The starting design is a nanobody of 115 residues with no reliably predicted position on its target, a MerR family DNA-binding transcriptional regulator from a Planctomycetota bacterium. All structures here, and every gain, loss or lack of change, are computed rather than measured.

The target sequence, possibly one domain of the protein: MKNEAAGTVVATMKPPKKLYKIGEIIRYYASPQGTRISRQTLHNYTQLGLIVEAERTESGHRLYDESVFERLRRIDLYKLHHSLQEVRELLDRQDAEAGSKPGTAPDQG

The starting nanobody: QLQLVESGGGLVQAGGSMRLSCAASRNIDNYWIGWHRQAPGKQRELVAKILRDITNYADSVKGRFTISRDNTKNTVYLQMNSLKVEDTAVYYCAALNYALASFYWGQGTQVTVSS

Numbering runs sequentially along each chain, with no antibody scheme. Replacements are always in the binder, whose three variable loops are CDR1, CDR2 and CDR3. Each candidate is made from, and compared with, the best design so far, called the reference.

## Position 98

What comes of Y to N at position 98, a CDR3 residue with no assignable contacts yet?

The candidate is a far better predicted binder and becomes the reference. N98 hydrogen-bonds to target H82, makes backbone hydrogen bonds with target Y78 and Q94, and rests against target L90. A compact amide, able to donate and accept hydrogen bonds, probably suits this partly polar spot better than a bulky ring.

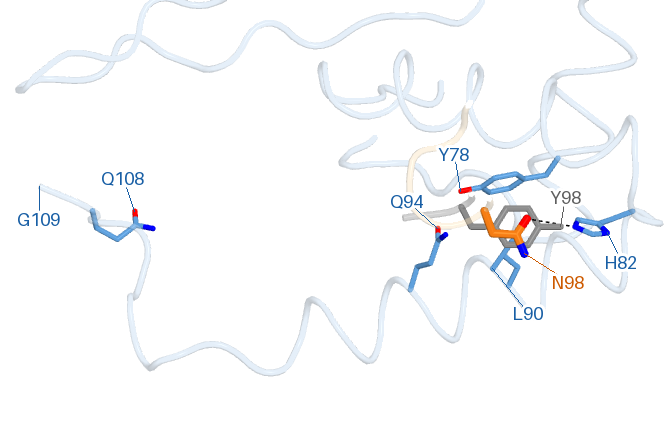
Y to N at position 98, old side chain gray and new orange, with target Y78, H82, L90 and Q94 in blue. Each close-up shows one of several predicted models, with close polar atoms joined by dashes; only those that persist from model to model count as bonds in the text.

## Positions 34 and 97

What about G to D at position 34 with N to H at position 97? In CDR1, G34 makes a backbone hydrogen bond with target H81, while N97 in CDR3 grazes target Y78.

The pair is predicted to diminish binding sharply, and no dependable placement emerges. Aspartate may crowd target H81, though either replacement could be responsible.

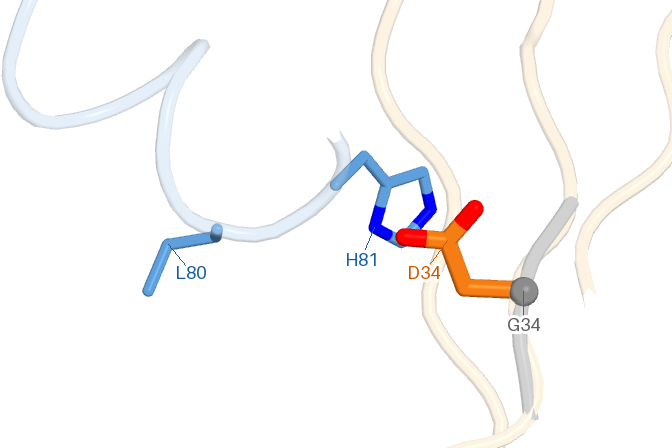
G to D at position 34, overlaid on the reference pose, with target L80 and H81.

## Positions 33 and 94

I33 in CDR1 and A94 in CDR3 only brush target H81. How do I to V at position 33 and A to V at position 94 fare?

They are predicted to destabilize the complex greatly, leaving its geometry uncertain. Such light contacts do not explain the loss.

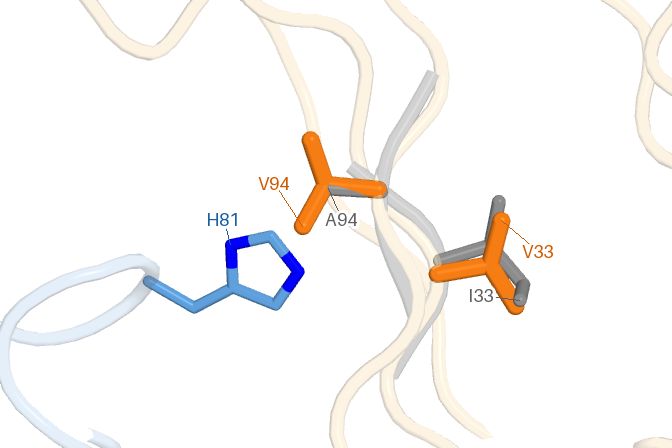
I to V at position 33 and A to V at position 94, with target H81.

## Positions 98 and 103

What follows from N to F at position 98 and F to L at position 103? N98 bonds to target Y78, H82 and Q94, and F103 in CDR3 covers target L77, L80 and H81.

This is a much poorer predicted binder. F98 lies against target Y78, L90 and Q94 but lacks the bonds to H82 and Q94, and L103 retains only target L77. Binder W32 and H36 also lose their hydrogen bonds to target H81. Both lost bonding and thinner packing probably contribute.

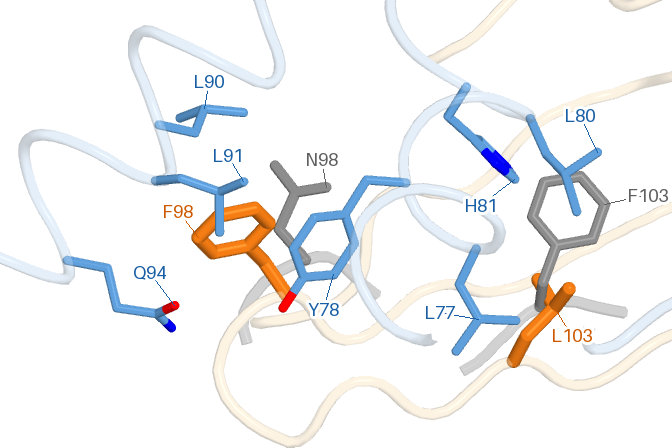
N to F at position 98 and F to L at position 103, with target L77, Y78, L80, H81 and L90.

## Positions 96 and 103

L96 in CDR3 nestles against target Y78, H81 and H82, next to the patch under binder F103. What do L to F at position 96 and F to I at position 103 do?

Predicted binding falls steeply, and the nanobody has no clear placement. These hydrophobic side chains may need particular shapes.

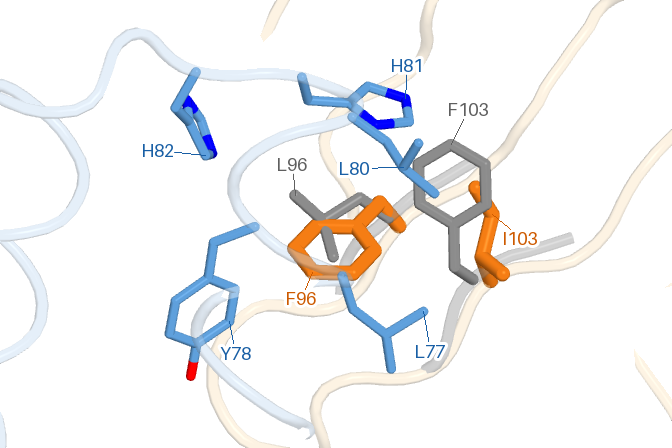
L to F at position 96 and F to I at position 103, with target L77, Y78, L80, H81 and H82.

## Positions 98 and 101

How does N to W at position 98 combine with A to G at position 101? N98 bonds to target H82, while A101 in CDR3 touches target R74 and Y78 and has a backbone hydrogen bond with target R73.

The combination is predicted to destabilize the complex severely. No new contacts can be trusted, but tryptophan may be too large and glycine may loosen the loop.

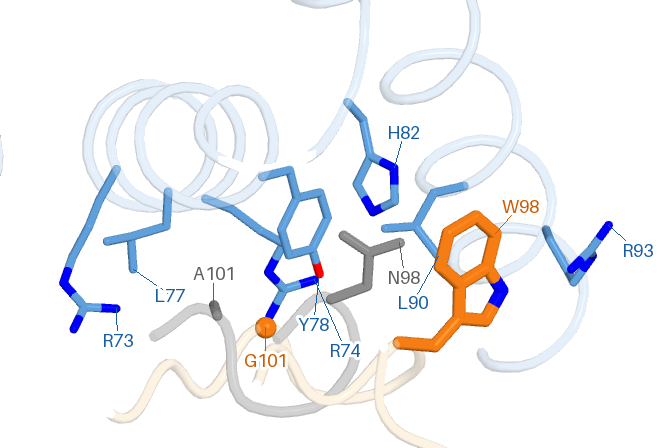
N to W at position 98 and A to G at position 101, with target R73, R74, Y78, H82 and L90.

## Positions 56 and 98

What happens with N to D at position 56 and N to T at position 98? N56 in CDR2 has no lasting target contact, whereas N98 bonds to target Y78, H82 and Q94.

A far poorer predicted binder results. T98 adds a backbone bond with target R74 but misses target H82, and several other binder contacts lapse. D56 also puts negative charge near target E86, so repulsion may add to the cost.

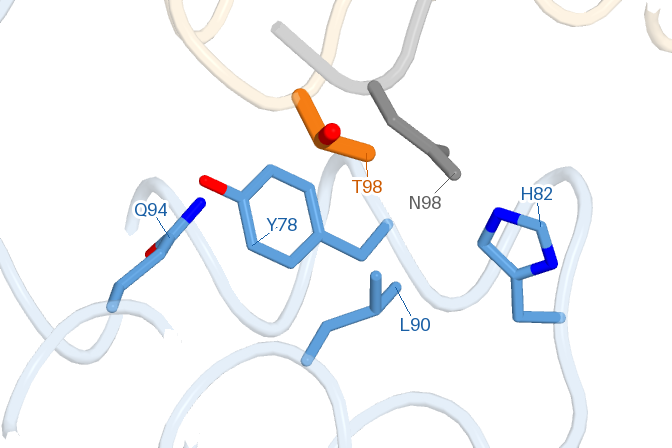
N to T at position 98, with target Y78, H82, L90 and Q94.

## Positions 94 and 95

Two alanines at the base of CDR3 skim target H81. What is the effect of A to L at position 94 and A to W at position 95?

They are predicted to diminish binding greatly, with no settled arrangement of the complex. The added bulk may distort the loop's base.

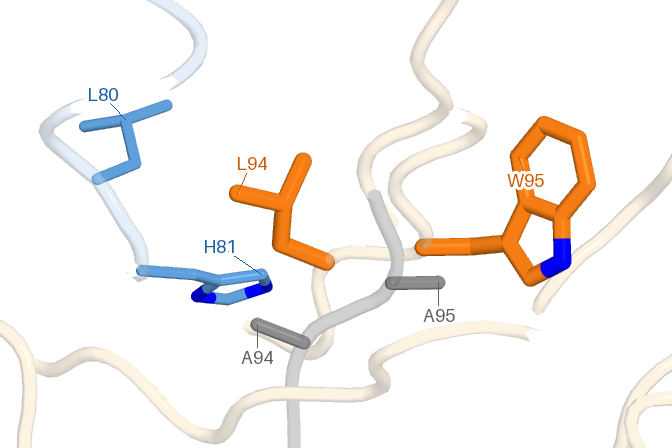
A to L at position 94 and A to W at position 95, with target L80 and H81.

## Positions 49 and 98

What of K to N at position 49 with N to I at position 98? K49 in CDR2 forms a salt bridge with target E86 and bonds to the backbone of target H81. Both K49 and N98 hydrogen-bond to target H82.

The candidate is a much poorer predicted binder, without a reliable position. Asparagine carries no charge and isoleucine's side chain cannot hydrogen-bond, which plausibly undoes this polar network.

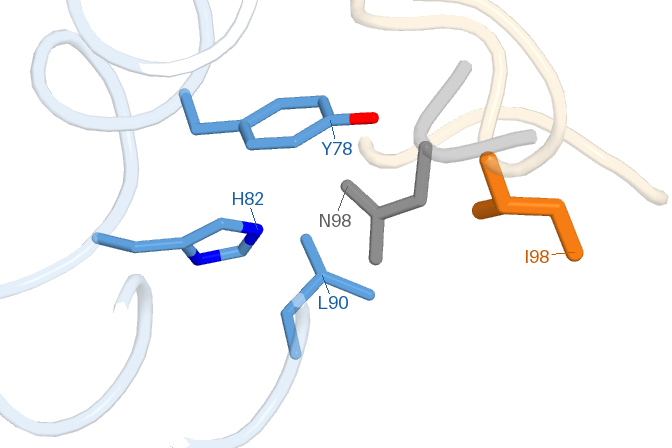
N to I at position 98, overlaid on the reference pose, with target Y78, H82 and L90.

## Positions 51 and 54

Neither L51 nor I54 in CDR2 touches the target consistently. What do L to F at position 51 and I to R at position 54 do?

Together they are predicted to boost binding, and both join N98 in the new reference. F51 lies against Q108 and G109 at the target's C-terminal end, R54 grazes target G109, and binder N30 now meets target Q108. The broad ring probably extends the interface, though it is not tested alone.

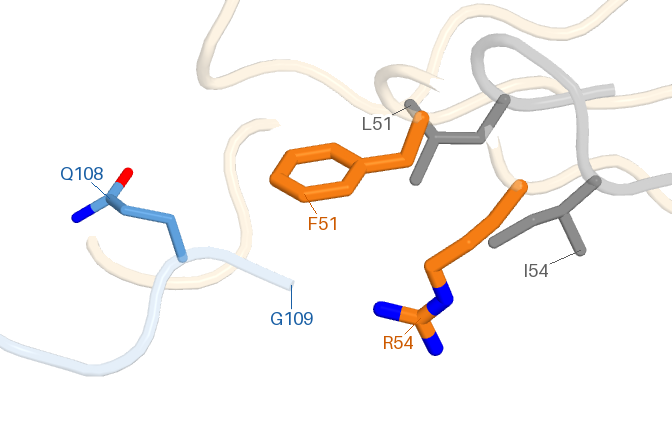
L to F at position 51 and I to R at position 54, with target Q108 and G109.

## Positions 49 and 103

How do K to N at position 49 and F to G at position 103 fare? K49 bonds to target H81, H82 and E86, and F103 covers target L77, L80 and H81.

They are predicted to destabilize the complex strongly. N49 engages only target H81, G103 scarcely reaches target L77 and L80, and binder W32, G34 and H36 lose their bonds to target H81. A few new contacts nearby apparently cannot make up for these bonds, the salt bridge and the ring.

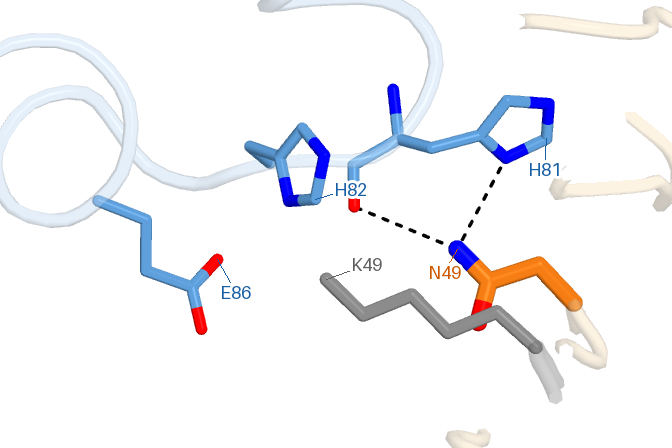
K to N at position 49, with target H81, H82 and E86.

## Positions 51 and 96

F51 rests on target Q108 and G109, and L96 on target Y78, H81 and H82. What follows from F to D at position 51 and L to Y at position 96?

Predicted binding drops a long way, and the docking becomes uncertain. Aspartate offers little packing surface, and tyrosine may overfill the leucine's space.

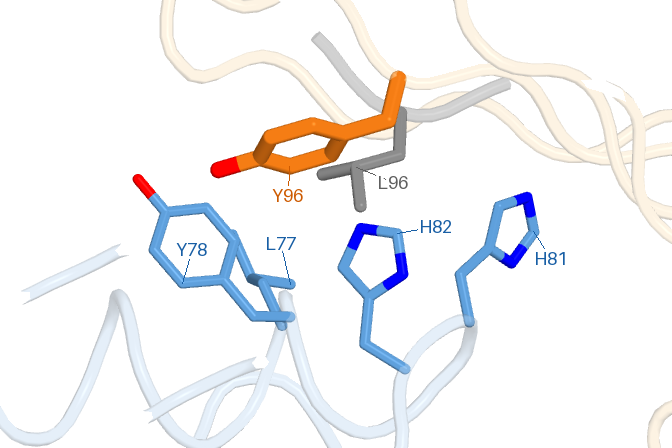
L to Y at position 96, overlaid on the reference pose, with target L77, Y78, H81 and H82.

## Positions 49 and 99

What about K to L at position 49 and A to F at position 99? K49 pairs with target E86, and A99 in CDR3 makes a backbone hydrogen bond with target R74.

This gives a far poorer predicted binder with no trustworthy placement. Leucine cannot supply lysine's polar bonds, a likely cost, while the phenylalanine's share is unknown.

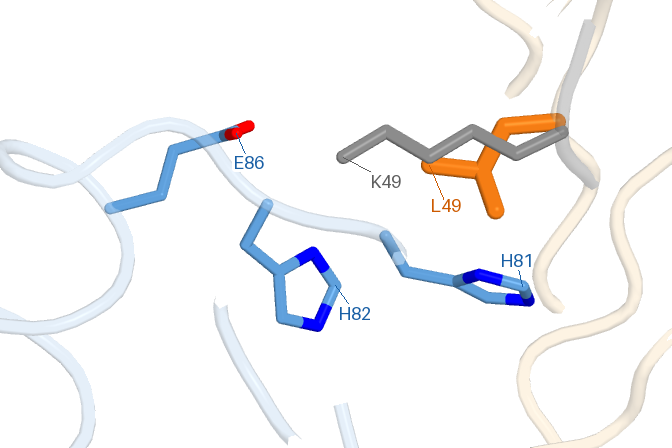
K to L at position 49, overlaid on the reference pose, with target H81, H82 and E86.

## Positions 33 and 96

I33 brushes target H81, and L96 contacts target Y78, H81 and H82. What comes of I to S at position 33 and L to M at position 96?

The pair is predicted to diminish binding. S33 still brushes target H81, but M96 trades target H82 for L77. Binder G34 and L46 lose contacts with target H81, although K49 gains packing there. The fit around that histidine seems disturbed.

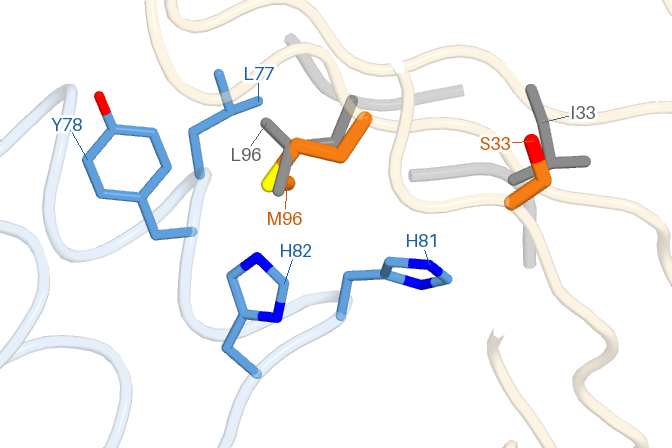
I to S at position 33 and L to M at position 96, with target L77, Y78, H81 and H82.

## Positions 96 and 97

What happens with L to A at position 96 and N to S at position 97? L96 sits against target Y78, H81 and H82, while N97 lightly touches target Y78 and Q108.

The candidate is a much poorer predicted binder, and its position is unresolved. Alanine probably leaves a gap in the middle of the interface.

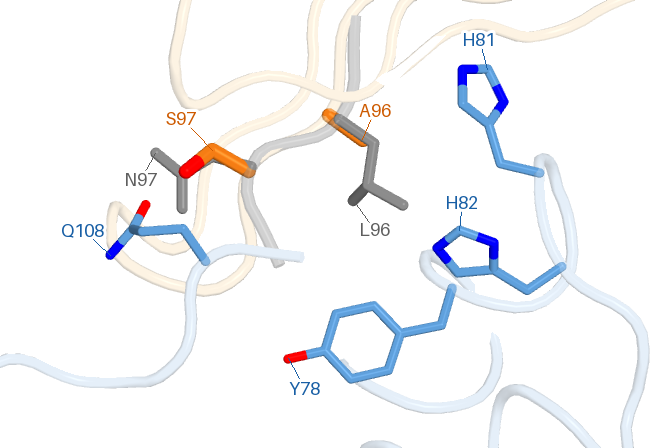
L to A at position 96 and N to S at position 97, overlaid on the reference pose, with target Y78, H81, H82 and Q108.

## Positions 51 and 96 again

How does F to Y at position 51 combine with L to I at position 96? F51 contacts target Q108 and G109, and L96 spans target Y78, H81 and H82.

These replacements are predicted to destabilize the complex greatly. Y51 keeps the same partners, but I96 exchanges target H82 for L77, and binder W32 loses its backbone bond with target H81. Binder N98 gains one with target R74. Isoleucine's branching near the backbone is the likelier cause, though it is not isolated.

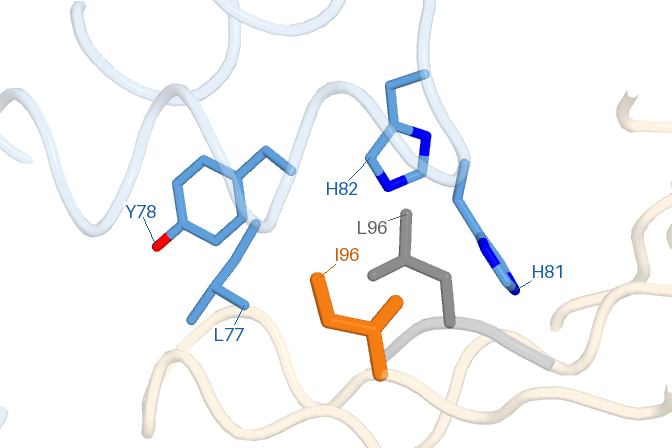
L to I at position 96, with target L77, Y78, H81 and H82.

## Position 54

R54 only grazes target G109. What does R to P at position 54 do?

It is predicted to diminish binding. P54 has no lasting target contact, and binder W32 loses its backbone bond with target H81. Proline's rigid backbone may reshape CDR2 and shift its neighbors.

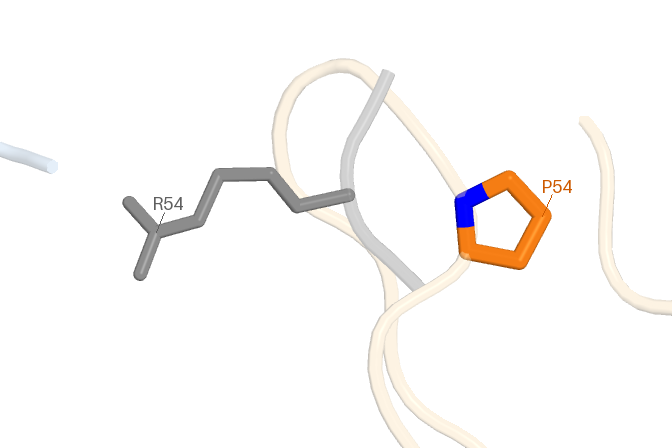
R to P at position 54, with the reference overlaid on the new pose and no target residue close enough to draw.

## Position 54 again

And what does R to L at position 54 do, given arginine's same light touch on target G109?

Predicted binding is about unchanged, and the reference keeps R54. L54 makes no steady contact, suggesting that arginine is dispensable and that F51 accounts for most of the earlier gain.

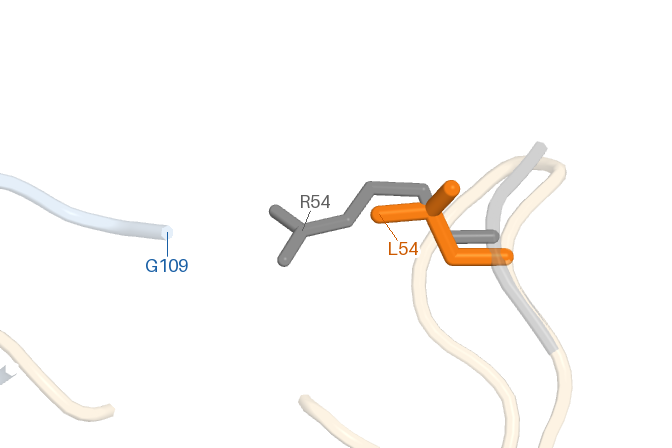
R to L at position 54, with target G109.

## Position 101

A101 touches target R74 and Y78 and has a backbone bond with target R73. What is the effect of A to W at position 101?

It is predicted to destabilize the complex severely. W101 lies against target E70, R74 and Y78 and hydrogen-bonds to that tyrosine, but the bond with target R73 disappears and binder L96 leaves target H82. The large ring probably displaces the loop.

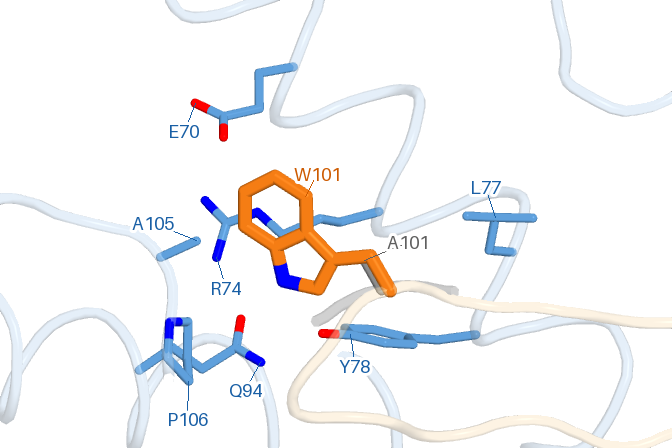
A to W at position 101, with target E70, R74, L77 and Y78.

## What does this target want?

The best design, a far better predicted binder than the start and one with a confidently modelled interface, carries Y to N at position 98, L to F at position 51 and I to R at position 54.

Its sequence: QLQLVESGGGLVQAGGSMRLSCAASRNIDNYWIGWHRQAPGKQRELVAKIFRDRTNYADSVKGRFTISRDNTKNTVYLQMNSLKVEDTAVYYCAALNNALASFYWGQGTQVTVSS

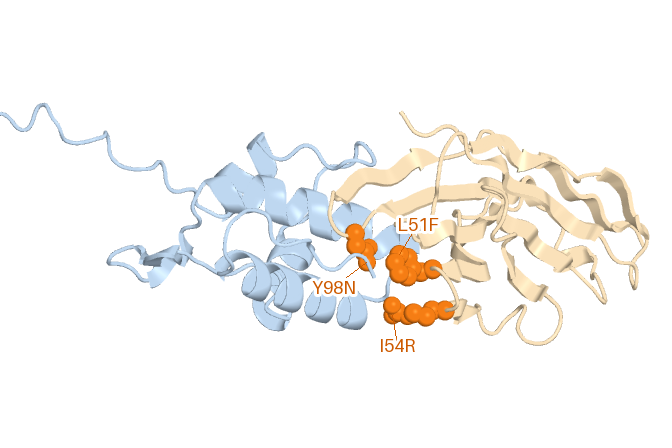
The final complex, with the target pale blue, the binder pale orange and the side chains that differ from the start as orange spheres.

The predictions favor a close fit around target H81 and H82. Binder W32 and G34 supply backbone hydrogen bonds, framework H36 and L46 lie against target H81, and leucine at 96 touches both histidines. They also favor a small amide at binder position 98 to bond with target H82, and lysine at 49 to pair with target E86.

Along the target helix, the favored binder has alanine at 99 and 101, making backbone bonds with target R74 and R73, and phenylalanine at 103 over target L77 and L80. Another phenylalanine at binder position 51 reaches the target's tail, while 54 accepts arginine or leucine.

The predictions argue most directly against tyrosine at binder position 98, tryptophan at 101 and proline at 54. Because the evidence comes from paired replacements, they argue more tentatively against reshaping binder L96, shrinking F103, removing the charge of K49, enlarging G34, A94 or A95, and placing an acidic side chain near target E86.